# Nanobody variants against a Bacillaceae HEAT repeat-containing protein

The target was a HEAT repeat-containing protein from Bacillaceae.

Target sequence: MKYEEIENNNNDYFIEQINSKDKENVVKGLLGLALYGSGFEFIQDTLVKFSKNEDENIRGIAILGFGHIARLYGKIDKDVVIPIVQNGLKKTKAKLLKDNQPQP

Starting nanobody, numbered sequentially rather than by an antibody scheme: QVQLVESGGALVQPGGSLRLSCAASGFIFSLSSMRWYRQAPGKEREWVAYITSVDGTTSYEDSVKGRFTISRDDARNTVYLQMNSLKPEDTAVYYCAKLSDDYPPQLSFSWGQGTQVTVSS

Every structure and binding outcome here is a prediction drawn from a modelled interface, and none was measured.

## S33T

The predicted affinity conferred by S33T trailed far behind that of the starting nanobody, which remained the working design. In CDR1, S33 had hydrogen-bonded to target E41 through both backbone and side chain. Threonine kept the hydroxyl, yet the variant could not be placed reliably on the target. Its extra methyl group may have crowded a closely fitted polar contact.

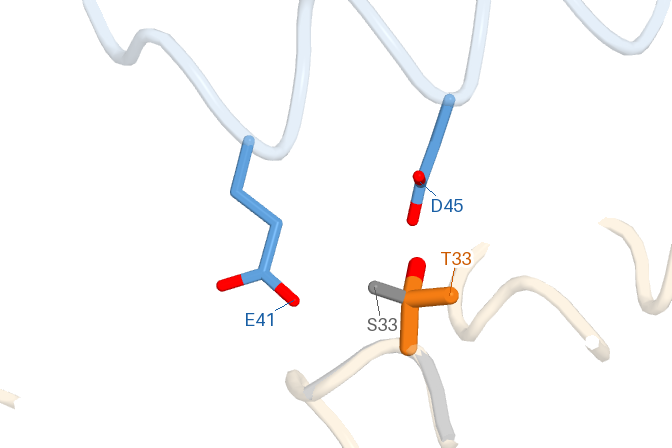
S33T overlaid on the earlier pose near target E41 and D45, with the old side chain gray, the new one orange and target residues blue. Only one of the repeated predictions is pictured each time, with dashes for its possible hydrogen bonds; the description keeps to bonds found in a majority of the models.

## L99K+P104K

In summary, L99K+P104K was a large predicted setback. In CDR3, L99 had packed against target F40 and E41, while P104 only grazed target K75. No dependable binding mode emerged with the two lysines. A charge beside the target's aromatic ring and repulsion from its K75 were both plausible causes, which this variant could not separate.

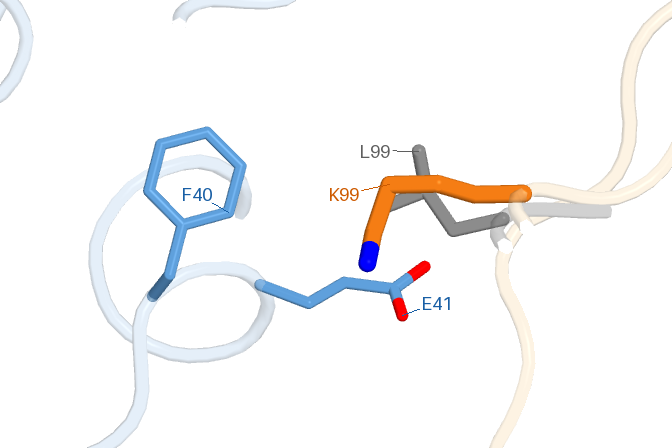
L99K with target F40 and E41.

## T57I

Set against the working design, the T57I variant was predicted to bind far less well. T57 in CDR2 had rested against target K49 and K52, and with isoleucine the complex had no well-defined arrangement. A small polar residue may suit these lysines better than a larger, purely nonpolar one.

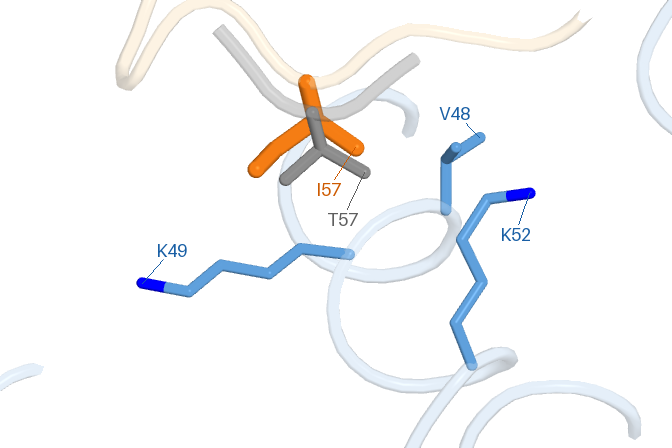
T57I beside target V48, K49 and K52.

## D55Y

With D55Y, the modelled complex seemed much more loosely bound. D55 in CDR2 had both packed against target K49 and formed a salt bridge with it. Tyrosine removed the complementary charge and added a bulky ring. Either could have hurt, but the variant's placement was too uncertain to show which.

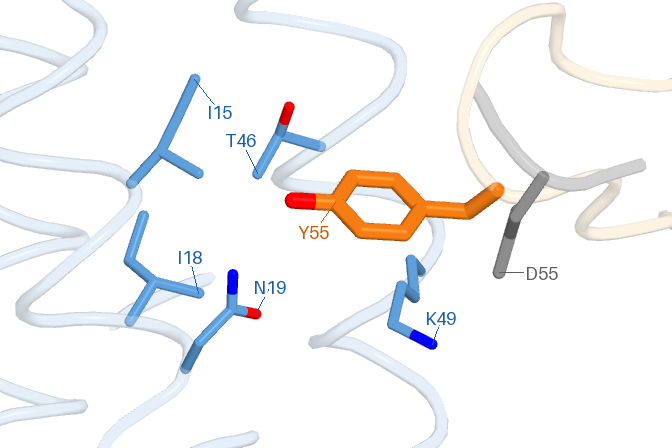
D55Y among target I15, I18, N19, T46 and K49.

## T57Y

The T57Y variant underperformed the working design in predicted binding. The loss was clear, though less severe than with isoleucine, and again no trustworthy contacts replaced those of threonine with target K49 and K52. Both results suggested a preference for a small side chain here, with tyrosine's hydroxyl or aromatic face perhaps making it the more tolerable neighbour for lysines.

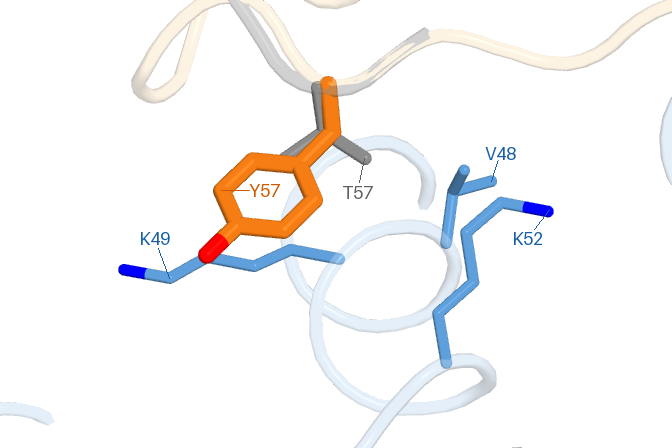
T57Y beside target V48, K49 and K52.

## L31I+V54I

Once L31I+V54I was introduced, the predicted interaction with the target was strengthened, and both mutations entered the working design. Position 31 in CDR1 only brushed target E41, before and after. In CDR2, V54 had packed against target F42 and D45, and isoleucine kept those contacts while reaching target T46 and K49 as well.

The gain came despite nearby losses: binder T52 no longer touched target V48, and binder S53 gave up its hydrogen bonds to target D45. Broader packing along the target helix by I54 was the likelier explanation, although neither mutation was tested alone.

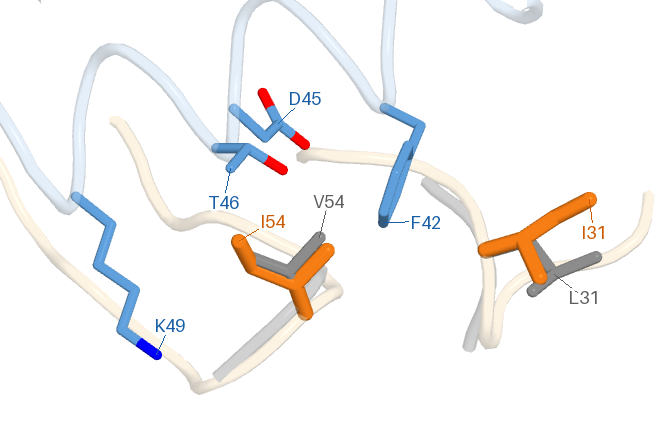
V54I and L31I, with target F42, D45, T46 and K49.

## T52L+F109Y

The affinity expected from T52L+F109Y fell far short of the working design's. T52 in CDR2 had lain against target D45, whereas F109 in CDR3 made only marginal contact with target D77. The variant yielded no credible complex. A larger hydrophobic residue beside target D45 may have fitted poorly, but a contribution from F109Y could not be excluded.

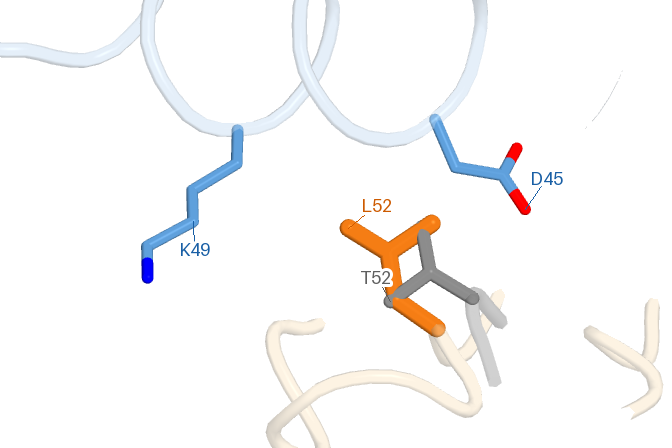
T52L near target D45 and K49.

## Y50L

Y50L amounted to a major setback in predicted binding. Y50 in CDR2 had packed against target V48 and V80 and hydrogen-bonded to target D45. With leucine, the nanobody's position on the target was unresolved. Although hydrophobic, leucine probably lacked the reach and flat surface needed to cover both valines, and it had no hydroxyl for the hydrogen bond.

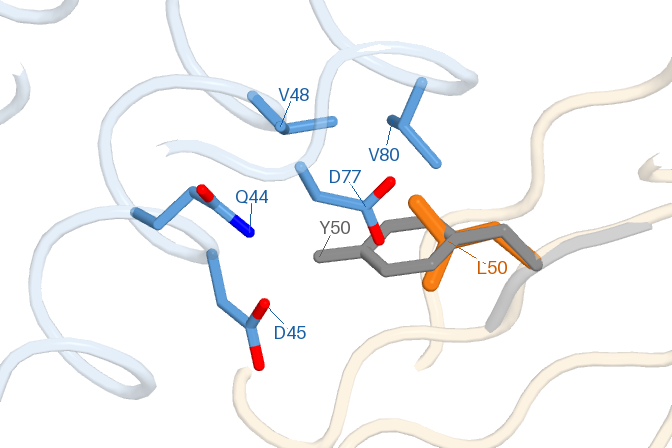
Y50L overlaid on the earlier pose, with target Q44, D45, V48, D77 and V80.

## R35Y+D55N

When the R35Y+D55N variant was compared with the working design, its computed binding was inferior. The pair removed the salt bridges from R35 in CDR1 to target D77 and from D55 in CDR2 to target K49. The nanobody adopted a different pose, with Y35 meeting target D45 and N55 meeting target D79, each through packing and a hydrogen bond. This shift suggested that one or both charge pairs had helped to orient the binder.

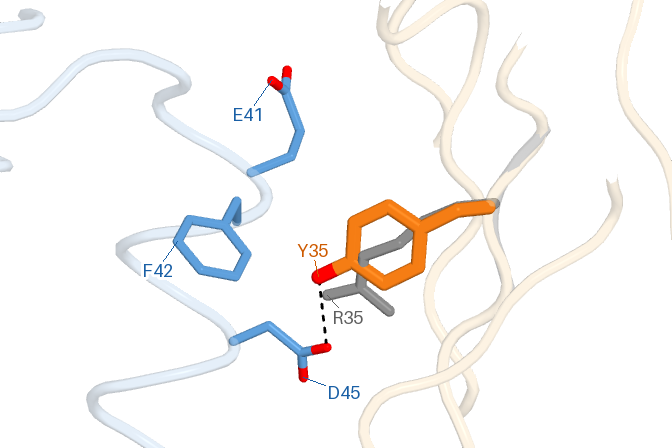
R35Y near target E41, F42 and D45, with the old binder overlaid on the new pose.

## S33R+Y50Q

With S33R+Y50Q, the complex appeared far more loosely held in the prediction. The mutations replaced the serine that hydrogen-bonded to target E41 and the tyrosine that contacted target D45, V48 and V80, and no convincing interface remained. Arginine could in principle pair with glutamate but may have been too long here, while glutamine offered the valines little nonpolar surface.

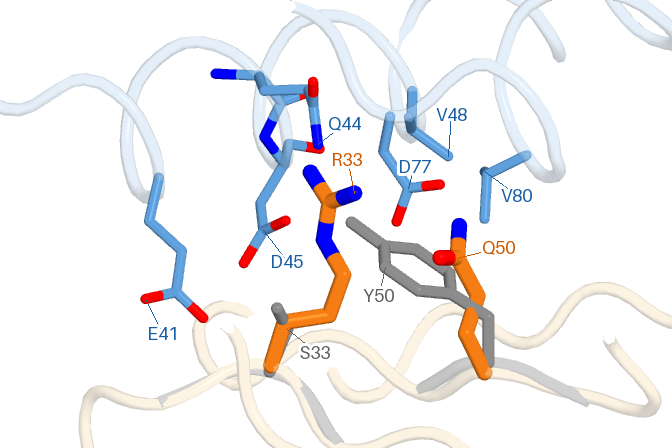
S33R+Y50Q overlaid on the earlier pose, with target residues including E41, D45, V48 and V80.

## Y103P

The Y103P variant outperformed the working design in modelled binding and was carried forward. Neither residue at this CDR3 position made a steady target contact, so the effect appeared to be indirect. Binder D102 gained a backbone hydrogen bond to target K75, binder P104 gained packing against target Y73, and binder T57 regained it against target K49. Binder L107 lost its contact with target D77. Proline restricts the backbone and may have favored a loop shape that presented its neighbours better.

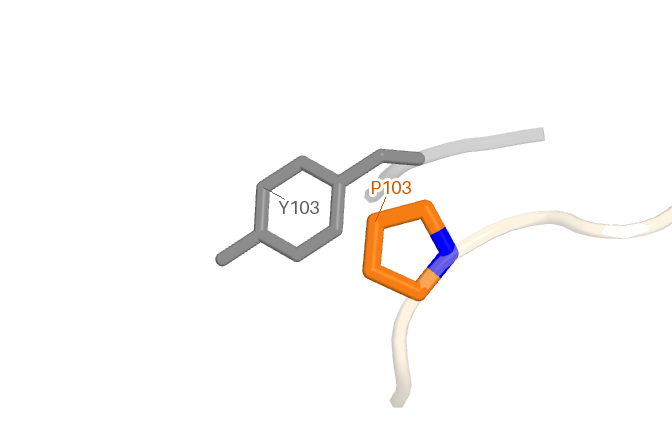
Y103P with the old binder overlaid on the new pose and no target residue close enough to draw.

## S33A+L107Y

Once S33A+L107Y was made, the predicted interaction was severely undermined. Alanine removed the hydroxyl that S33 had offered to target E41, and tyrosine enlarged the CDR3 leucine that sat against target F40 and K75. The model gave no reliable orientation for the variant. A lost hydrogen bond, crowding at position 107 or both could have been responsible.

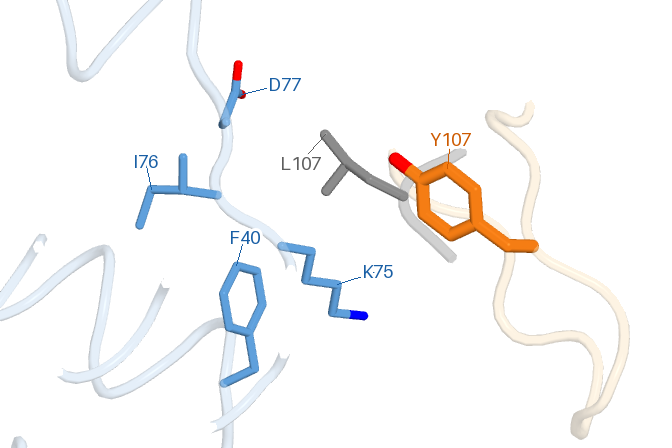
L107Y overlaid on the earlier pose, with target F40, K75, I76 and D77.

## I54W

The computed affinity conferred by I54W trailed that of the working design. Isoleucine had touched target F42, D45, T46 and K49, but tryptophan retained only K49. The larger side chain thus covered less of the helix, probably because its rigid rings could not settle where the compact, branched isoleucine had fitted.

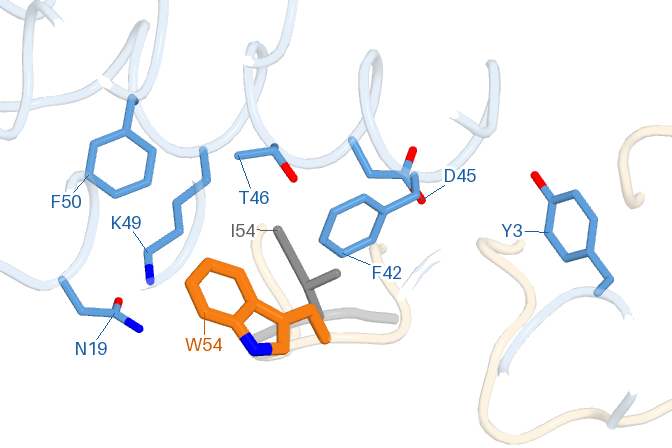
I54W among target residues including F42, D45, T46 and K49.

## Y50N

The predicted result for Y50N was a large setback. Tyrosine's contacts with target D45, V48 and V80 gave way to a complex too uncertain to interpret. Asparagine can form hydrogen bonds, but it is short and polar. Together with Y50L, this suggested that neither polarity nor hydrophobicity alone could stand in for the aromatic ring.

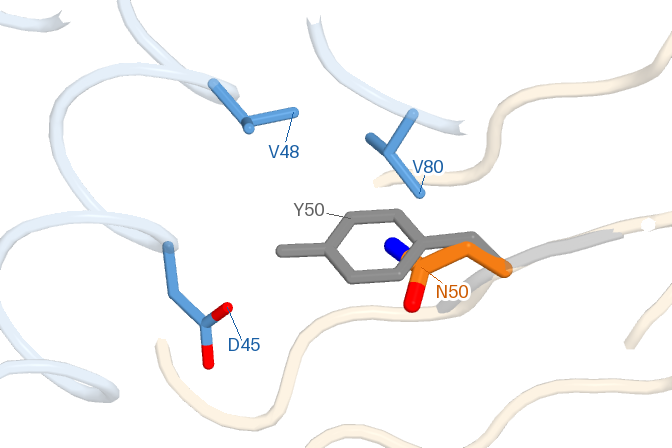
Y50N overlaid on the earlier pose, with target D45, V48 and V80.

## S30W+R35L

Set beside the working design, the S30W+R35L variant was far inferior in predicted binding. In CDR1, S30 had scarcely reached target K2, while R35 supplied the salt bridge to target D77. The variant found no clear seat on the target. Losing that charge pair was a plausible cause, consistent with R35Y+D55N, though tryptophan might also have crowded the target's N-terminal region.

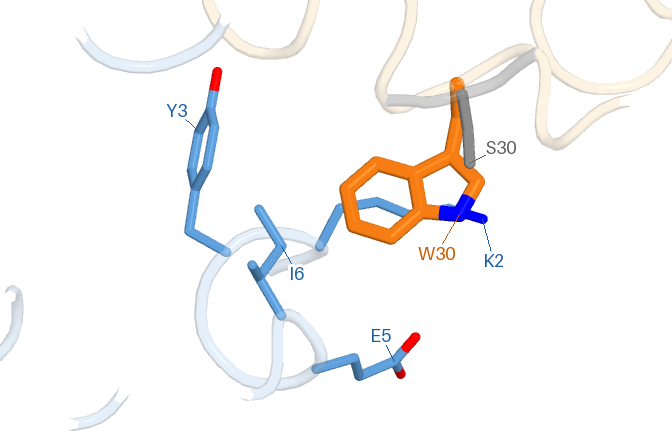
S30W overlaid on the earlier pose, with target K2, Y3, E5 and I6.

## I54F+L107E

With I54F+L107E, the modelled complex seemed much less tightly bound. I54 had covered target F42, D45, T46 and K49, and L107 had leaned on target F40 and K75, but the new contacts could not be assigned with confidence. Phenylalanine may have fitted poorly, as tryptophan seemed to. Glutamate could have paired with target K75, yet it also put a charge where leucine had met an aromatic ring.

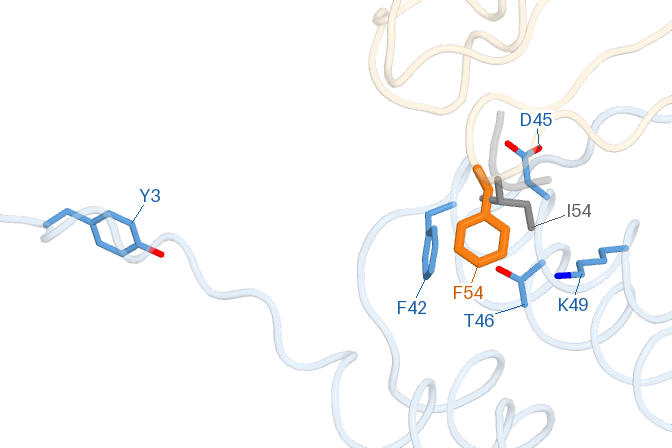
I54F with target Y3, F42, D45, T46 and K49.

## Y50F+P104D

The Y50F+P104D variant's predicted binding surpassed that of the working design, and both mutations were kept. F50 retained the packing against target V48 and V80 without the hydrogen bond to target D45. In CDR3, P104 had packed against target Y73, whereas D104 only skimmed target K75.

Binder L107 recovered its contact with target D77. Meanwhile, binder S59 and D102 lost their hydrogen bonds to target K52 and K75, respectively, and binder P105 no longer touched target G74. With so much lost, the contacts did not readily explain the gain. A more nonpolar ring beside the valines, or attraction between D104 and target K75, might have contributed.

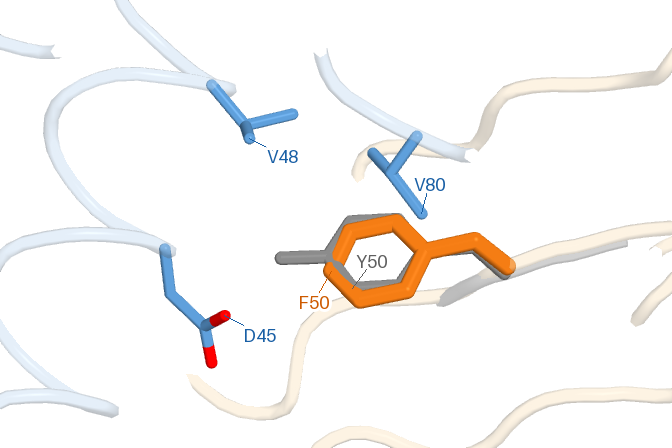
Y50F with target D45, V48 and V80.

## I54E+T57Y

After I54E+T57Y was introduced, the computed interaction was greatly weakened. Both CDR2 residues had lain along the target helix, I54 on target F42, D45, T46 and K49, and T57 on target K49 and K52. No binding geometry could be trusted afterwards. Glutamate may have been repelled by target D45, and T57Y had already been unfavorable alone in the starting nanobody.

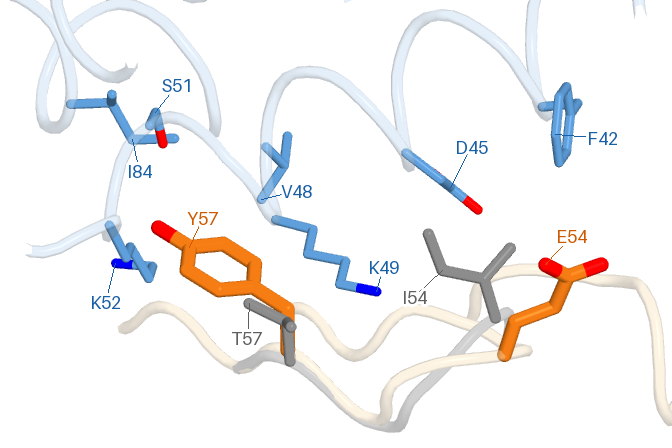
I54E+T57Y overlaid on the earlier pose, with target residues including F42, D45, K49 and K52.

## F50Y

The predicted affinity with F50Y fell below that of the working design, so phenylalanine stayed. Tyrosine restored the hydrogen bond to target D45 and still packed against target V48 and V80. Binder S59 regained its hydrogen bond to target K52, while framework residue Y37 lost packing against target D79.

Because D104 remained, this reversion isolated position 50 and showed phenylalanine to be preferred in that background. The hydroxyl may have cost more in lost hydration or altered packing than its hydrogen bond returned.

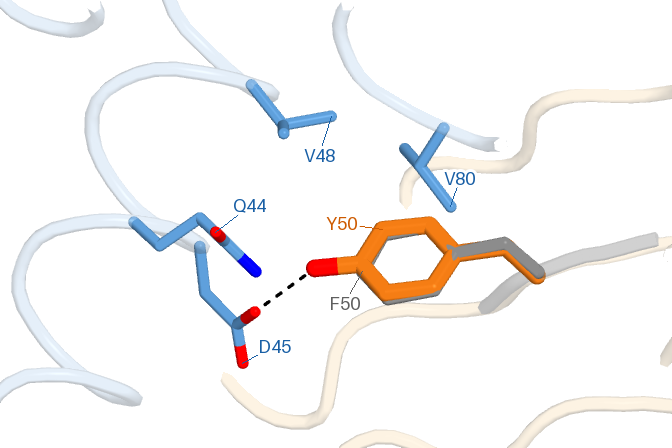
F50Y with target Q44, D45, V48 and V80.

## L31I+Y50F+V54I+Y103P+P104D

The best design overall carried L31I+Y50F+V54I+Y103P+P104D. It was predicted to bind far better than the starting nanobody, and its interface was modelled with moderate confidence.

Final sequence: QVQLVESGGALVQPGGSLRLSCAASGFIFSISSMRWYRQAPGKEREWVAFITSIDGTTSYEDSVKGRFTISRDDARNTVYLQMNSLKPEDTAVYYCAKLSDDPDPQLSFSWGQGTQVTVSS

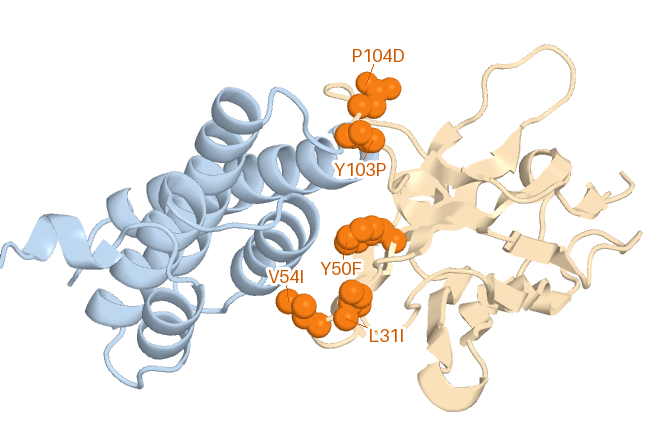
The whole final complex, with the target pale blue, the binder pale orange and side chains that differ from the start as orange spheres.

The predictions favored closely fitted nonpolar side chains on the target's helical surface. Binder position 50 did best with an aromatic ring over target V48 and V80, preferably phenylalanine. Isoleucine suited position 54, spanning target F42, D45, T46 and K49, and binder L99 and L107 stayed against target F40. Proline was favored at position 103, possibly for shaping CDR3. The separate value of I31 and D104 was not established.

Around this packing, the favored designs kept small or charge-matched polar residues. Binder S33 hydrogen-bonded to target E41, R35 paired with target D77, T52 lay against target D45, and T57 met target K49 and K52. Binder D55 remained against target K49, though without a salt bridge in the final model. The nanobody framework contributed Y37 at target D79 and W47 at target D79 and V80, neither of which was varied.

The predictions argued against threonine at binder position 33, leucine or asparagine at 50, tryptophan at 54, tyrosine at 55 and larger residues at 57. They also disfavored replacing R35 or putting charges at 99 and 107, although that evidence came only from paired mutations. Overall, they favored snug packing and retained polar anchors over added bulk or extra hydrogen bonds for their own sake.